# Minibinder edits against Arabidopsis early nodulin-like protein 10

The target is early nodulin-like protein 10 from Arabidopsis thaliana, possibly a single domain of it. Its site combines strands and loops, with nonpolar side chains set among charged ones.

Target sequence: REILVGGKSNTWKAPESRDETLNQWSGRTRFKIGDSLLWKYNAENDSVLQVRQTDYERCDRSEPIRGYKDGHTNIELKRSGPFYFISGEEGHCQRGEKLRVVVLSPNHNRSVVDAPAPVNIVLSPNYNRSVAAAPLN

Starting 71-residue minibinder: QSKYAGFFGKNGMSYADLMRLKRRYLERKAARAASSSSDSEEDEELKEQGEWLAEMQKDYKKYAKAKKKKQ

Predicted starting complex, target first:
């Protein structure tokens, strides 16, 4: 199955509002191993980088896991867990051109159908304060 | 032809950038191999990155070979 990022054309771009973000689309979409993500964009003005979580949060484009600039990027989701994508163009990620996708494992297919929690994420990383290790878990 | 061809030349990642990424990839792979911990997520990410780097290098070789033939 191919899933067009954003659900329609012309969505790989900086969002106009917080209610129109790609991560809100991703939060409403179920992803399974074997699905493919399809990006369509103008290769002269944009690109797609797959990055690690910390680089996604920092919009750090210098060390991608994988990168594409072909205007029609197809990425098969071959494992479960989170995947992080940012635009490779300067300033685009900071303006919100980024995407987090959570791929469900086959073992969770029955029990996760009614558990929507892990796909909700923060739209903007506007906190960069010196706070001792946050209580996560 | 190649899904990575746009990365070479003035509009994309330079070959020097690619080689820098390959060097850092090899450093992470070596550090991961020296670790006795199991981190399947990092191992899968390294596999994905290694495959991507290999394809990028193949594409560069094709690009360079084609330019030599034209001369």
């Amino acid at each position: 199955r191919e899933i067009l990022v954003g659900g329609k054309s012309n969505t790989w771009k900086a969002p106009e509002s917080r209610d129109e973000t790609l991560n809100q689309w991703s939060g409403r979409t179920r992803f399974k191993i074997g699905d493919s993500l399809l990006w369509k964009y103008n290769a002269e003005n944009d690109s797609v980088l797959q990055v690690r979580q910390t680089d996604y949060e920092r919009c750090d484009r210098s060390e991608p896991i994988r990168g594409y600039k072909d205007g029609h990027t197809n990425i098969e989701l071959k494992r479960s867990g989170p995947f992080y994508f940012i635009s490779g163009e300067e300033g685009h990620c900071q303006r919100g051109e980024k995407l987090r996708v959570v791929v469900l494992s086959p073992n969770h297919n029955r029990s996760v159908v009614d558990a929507p929690a892990p796909v909700n994420i923060v739209l903007s990383p506007n906190y960069n304060r010196s706070v001792a290790a946050a209580p996560l878990n | 032809q190649s899904k990575y061809a746009g990365f070479f030349g003035k509009n994309g990642m330079s070959y020097a950038d690619l080689m820098r990424l390959k060097r850092r990839y090899l450093e992470r792979k070596a550090a991961r191999a020296a670790s006795s911990s199991s981190d399947s997520e990092e191992d899968e990410e390294l596999k994905e990155q290694g495959e991507w780097l290999a394809e990028m290098q193949k594409d560069y070789k094709k690009y360079a070979k084609a330019k030599k033939k034209k001369q």

The site centres on target residues E63 to K69, flanked by R52 and R79. The binder meets it with an N-terminal loop and two helices. All structures and outcomes here come from comparing computed models, and none is measured. Each mutant is made from, and compared with, the parent sequence, meaning the best design so far.

## S2->I + A64->V

S2->I + A64->V comes out level with the parent sequence in the prediction and is not kept. Neither binder position, in the loop and helix 2 respectively, holds a contact with the target before or after.

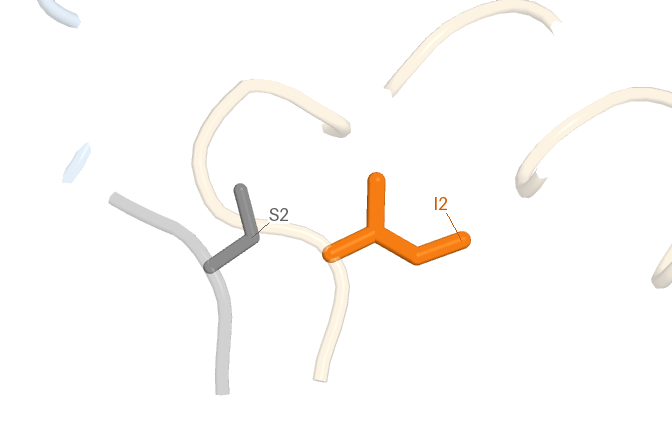
S2->I, with the old side chain gray and the new one orange; target residues, blue in close-ups, are too distant to appear here. Throughout, dashed lines are the polar contacts of just the one model drawn; the description keeps to bonds found in a majority of the models.

## E45->V

E45->V is predicted to stabilize the complex and is carried forward. This helix 2 position gives up a salt bridge to target R52 but still rests against target I65, while binder W52 gains contact with target P64. A compact, uncharged side chain may suit the spot beside I65 better than a carboxylate, which is costly to shield from water.

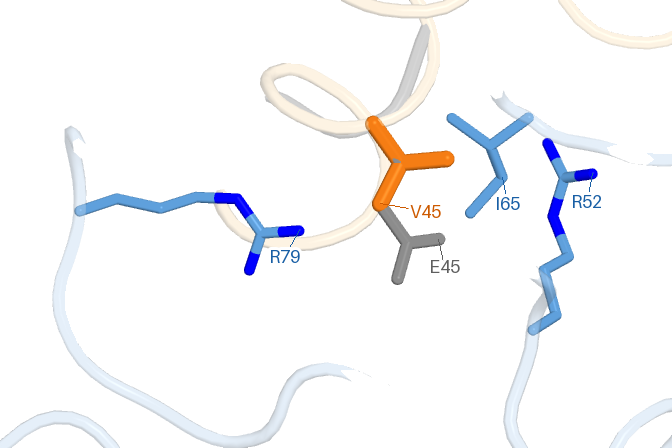
E45->V with target R52, I65 and R79.

## L21->R + K69->A

With L21->R + K69->A, predicted affinity decreases, and both edits are dropped. On helix 1, the arginine keeps leucine's contact with target P64 but leaves E63. It hydrogen-bonds to the target S62 backbone as binder R20 stops doing so, suggesting little net polar gain. Binder position 69 stays off the interface, although its effect is not isolated.

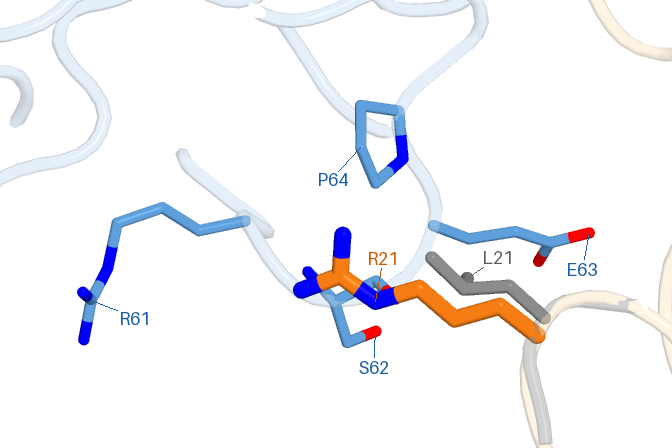
L21->R with target R61, S62, E63 and P64.

## S2->I

S2->I alone leaves predicted affinity about the same and is not retained. Contacts shift elsewhere, but neither serine nor isoleucine engages the target from this loop position.

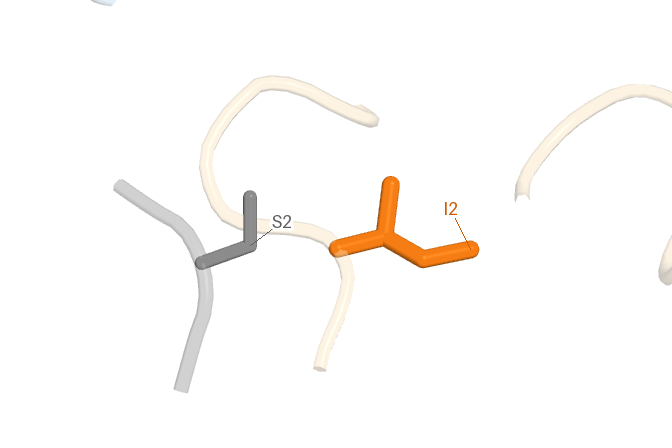
S2->I, with no target residue near enough to draw.

## L21->M + V45->N

L21->M + V45->N comes out slightly ahead in the prediction and becomes the parent sequence. Methionine keeps the contact with target P64 and loses that with E63, while asparagine lies against target I65 as valine does. Position 45 evidently accepts a small polar residue, but neither edit can be credited alone, and the contacts do not explain the gain.

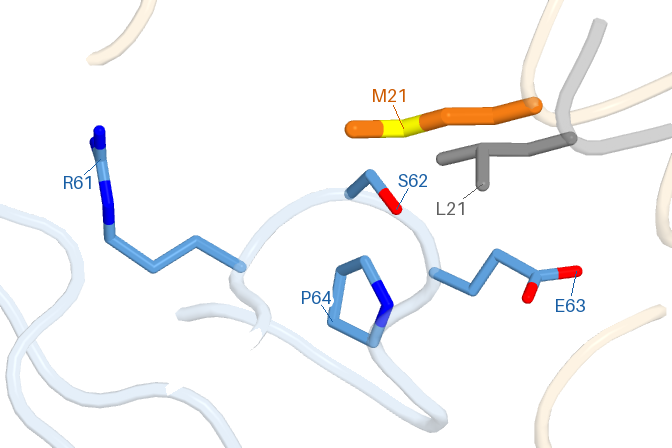
L21->M beside target residues R61 to P64.

## E41->I

E41->I makes little difference in the prediction, so the parent sequence stands. The helix 2 glutamate only grazes target P82, whereas isoleucine leans on target R79, which also gains a salt bridge from binder E44. Binder R24 loses packing against target E63, so the changes may cancel.

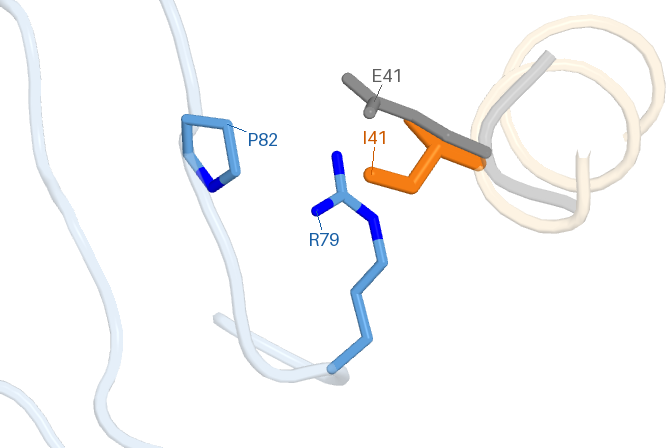
E41->I with target R79 and P82.

## R28->N

R28->N is predicted to destabilize the complex and is discarded. From helix 1, the arginine forms a salt bridge with target E63 and lies against target R52. The shorter, neutral asparagine holds neither contact, suggesting that they outweigh any repulsion between the two arginines.

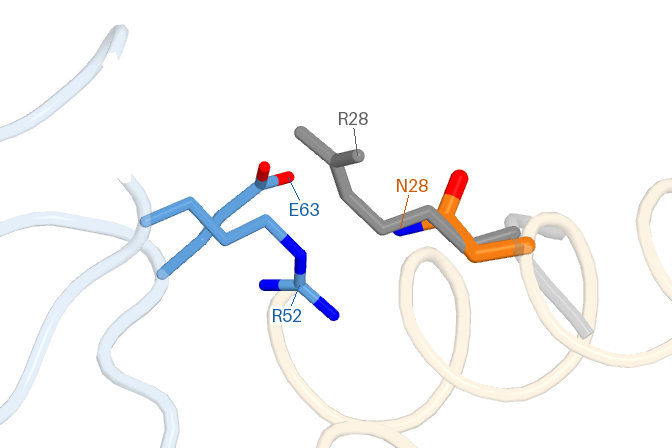
R28->N with target R52 and E63.

## G6->A

Predicted affinity is essentially unchanged by G6->A, and glycine stays. The added methyl group firms up the binder loop's faint contact with target K69, with no evident benefit.

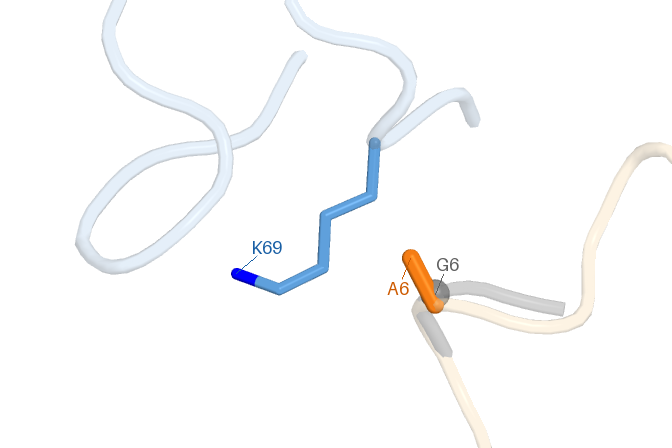
G6->A near target K69, with the old binder superimposed on the new pose.

## G6->Q

The G6->Q mutant ties with the parent sequence in the prediction and is set aside. Glutamine also rests against target K69, so this position seems to have room for a side chain without needing one.

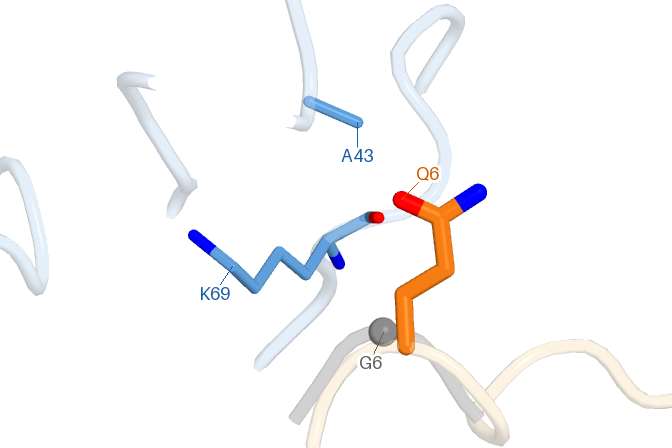
G6->Q with target A43 and K69.

## Q49->F

With Q49->F, predicted affinity decreases sharply, and the edit is dropped. The helix 2 glutamine hydrogen-bonds to target R52 and the backbone of target P64 while touching I65. Phenylalanine contacts P64 and I65 but can make neither bond. The likely cost is that polar target groups lose their partner, which nonpolar contact does not repay.

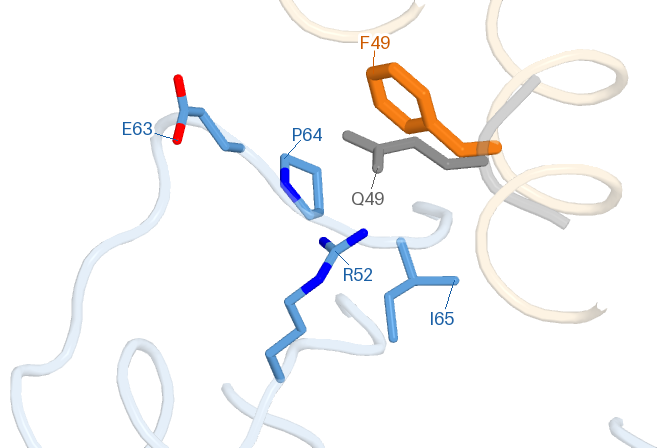
Q49->F with target R52, E63, P64 and I65.

## N45->I

N45->I comes out behind in the prediction, so asparagine remains. Both side chains touch target I65, and the contacts offer no clear cause. Given the results with glutamate and valine, a small, uncharged side chain may matter more here than a hydrophobic one.

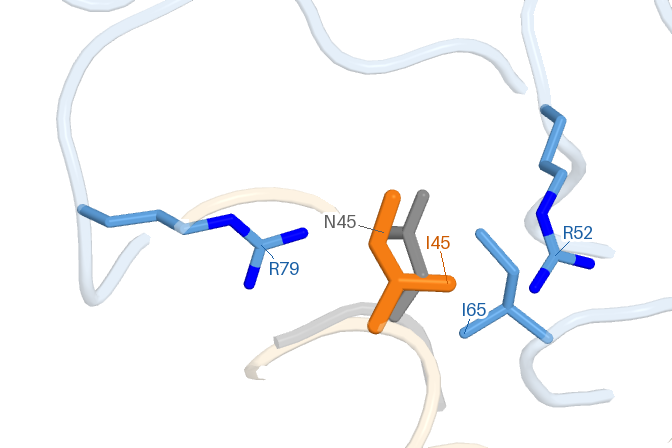
N45->I with target R52, I65 and R79.

## F7->I

F7->I probably decreases predicted affinity and is not kept. The ring in the binder loop lies along target G67, Y68 and K69, all of which isoleucine only brushes. A broad, flat side chain plausibly covers this stretch better than a shorter, branched one.

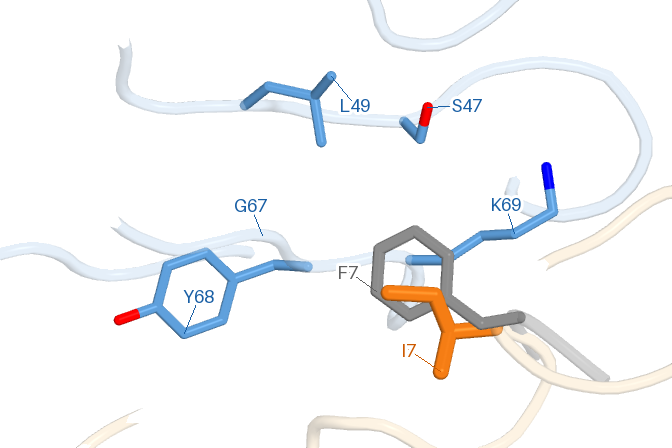
F7->I with target S47, L49, G67, Y68 and K69.

## G6->D + W52->F

G6->D + W52->F is predicted to destabilize the complex, and neither edit is retained. On helix 2, tryptophan covers target P64, R66 and G67 and hydrogen-bonds to the G67 backbone. Phenylalanine covers target I65, R66 and G67 but lacks the indole NH needed for that bond. In the loop, aspartate makes no lasting contact, and binder F7 loses touch with target K69. The missing hydrogen bond is a plausible cause, but either edit could contribute.

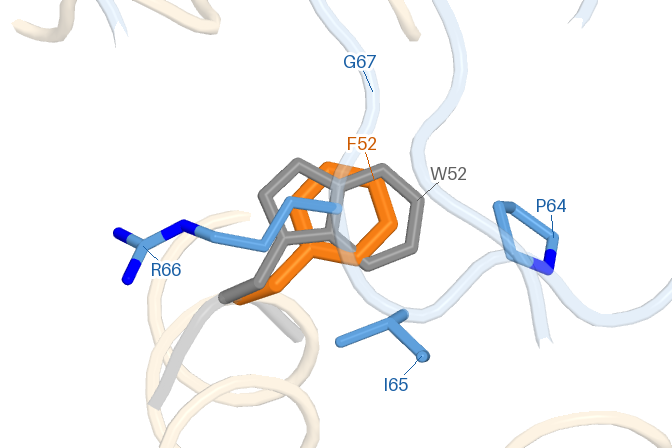
W52->F with target P64, I65, R66 and G67.

## E55->D

E55->D has no clear effect on predicted affinity, and the parent sequence is unchanged. The edit shortens a helix 2 side chain while preserving its charge, and neither version engages the target consistently.

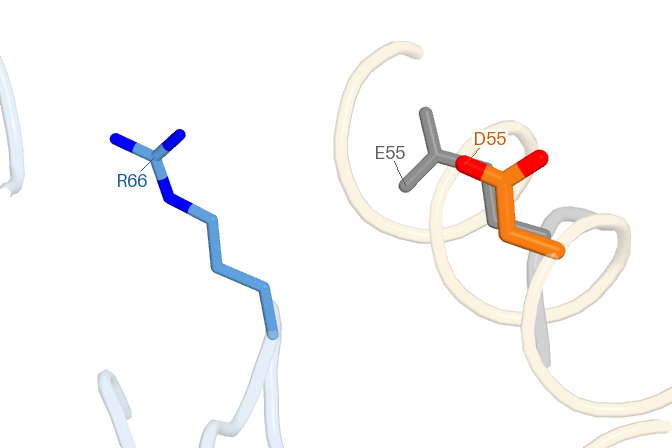
E55->D with target R66.

## K29->R

The K29->R mutant comes out behind in the prediction and is discarded. Both residues are positively charged, and neither holds onto the target from this helix 1 position, so the contacts leave the loss unexplained.

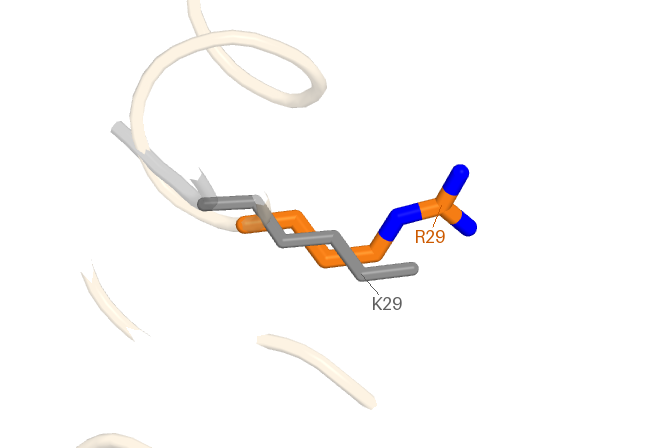
K29->R, with no target residue within drawing range.

## E48->L

With E48->L, predicted affinity increases, and the edit is kept. In the parent sequence, this helix 2 glutamate only skims target Q50, I65 and R66. Leucine settles against I65 and R66, and binder E41 gains a salt bridge with target R79. Replacing a poorly engaged charge with a nonpolar side chain probably suits the surface formed by I65 and the aliphatic stem of R66.

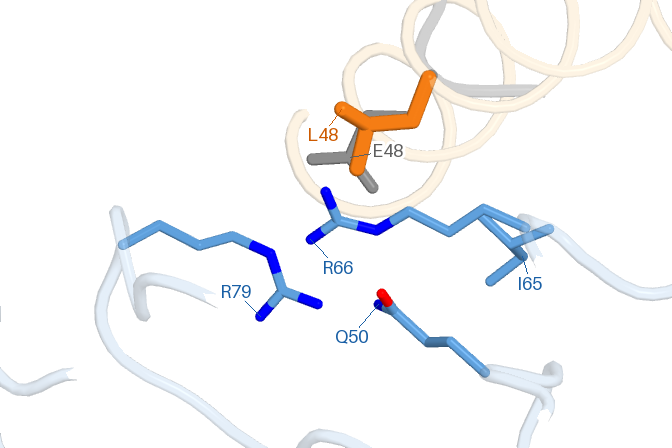
E48->L with target Q50, I65, R66 and R79.

## L21->M + E45->N + E48->L

The best design overall differs from the start by these three edits and comes out far ahead of it in the prediction, with a confidently modelled interface.

Final sequence: QSKYAGFFGKNGMSYADLMRMKRRYLERKAARAASSSSDSEEDENLKLQGEWLAEMQKDYKKYAKAKKKKQ

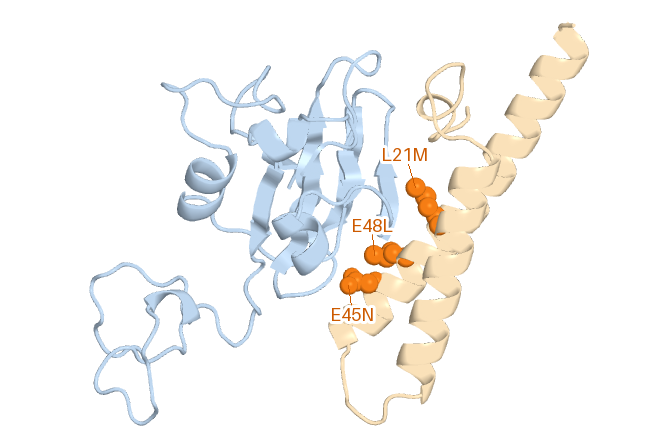
The whole final complex, with the target pale blue, the binder pale orange and the side chains changed from the start shown as orange spheres.

## What this target wants from a binder

The predictions favor uncharged side chains along target P64 to G67, anchored by hydrogen bonds to its backbone. On binder helix 2, that means glutamine at 49, leucine at 48 and a small residue such as asparagine or valine at 45. Tryptophan at 52 and methionine or leucine at 21 also appear suitable, though the evidence comes from paired edits. In the binder loop, an aromatic ring at 7 is probably preferred.

Charge fits around this core, where binder R24 and R28 pair with target E63, binder E41 with target R79, and binder E42 with target R52. The edits tried at binder positions 2, 6, 41, 55 and 64 bring no predicted gain.

Above all, the predictions argue against trading binder Q49's hydrogen bonds for an aromatic ring. They also disfavor glutamate at 45 or 48, isoleucine at 45, asparagine at 28 and, for unclear reasons, arginine at 29.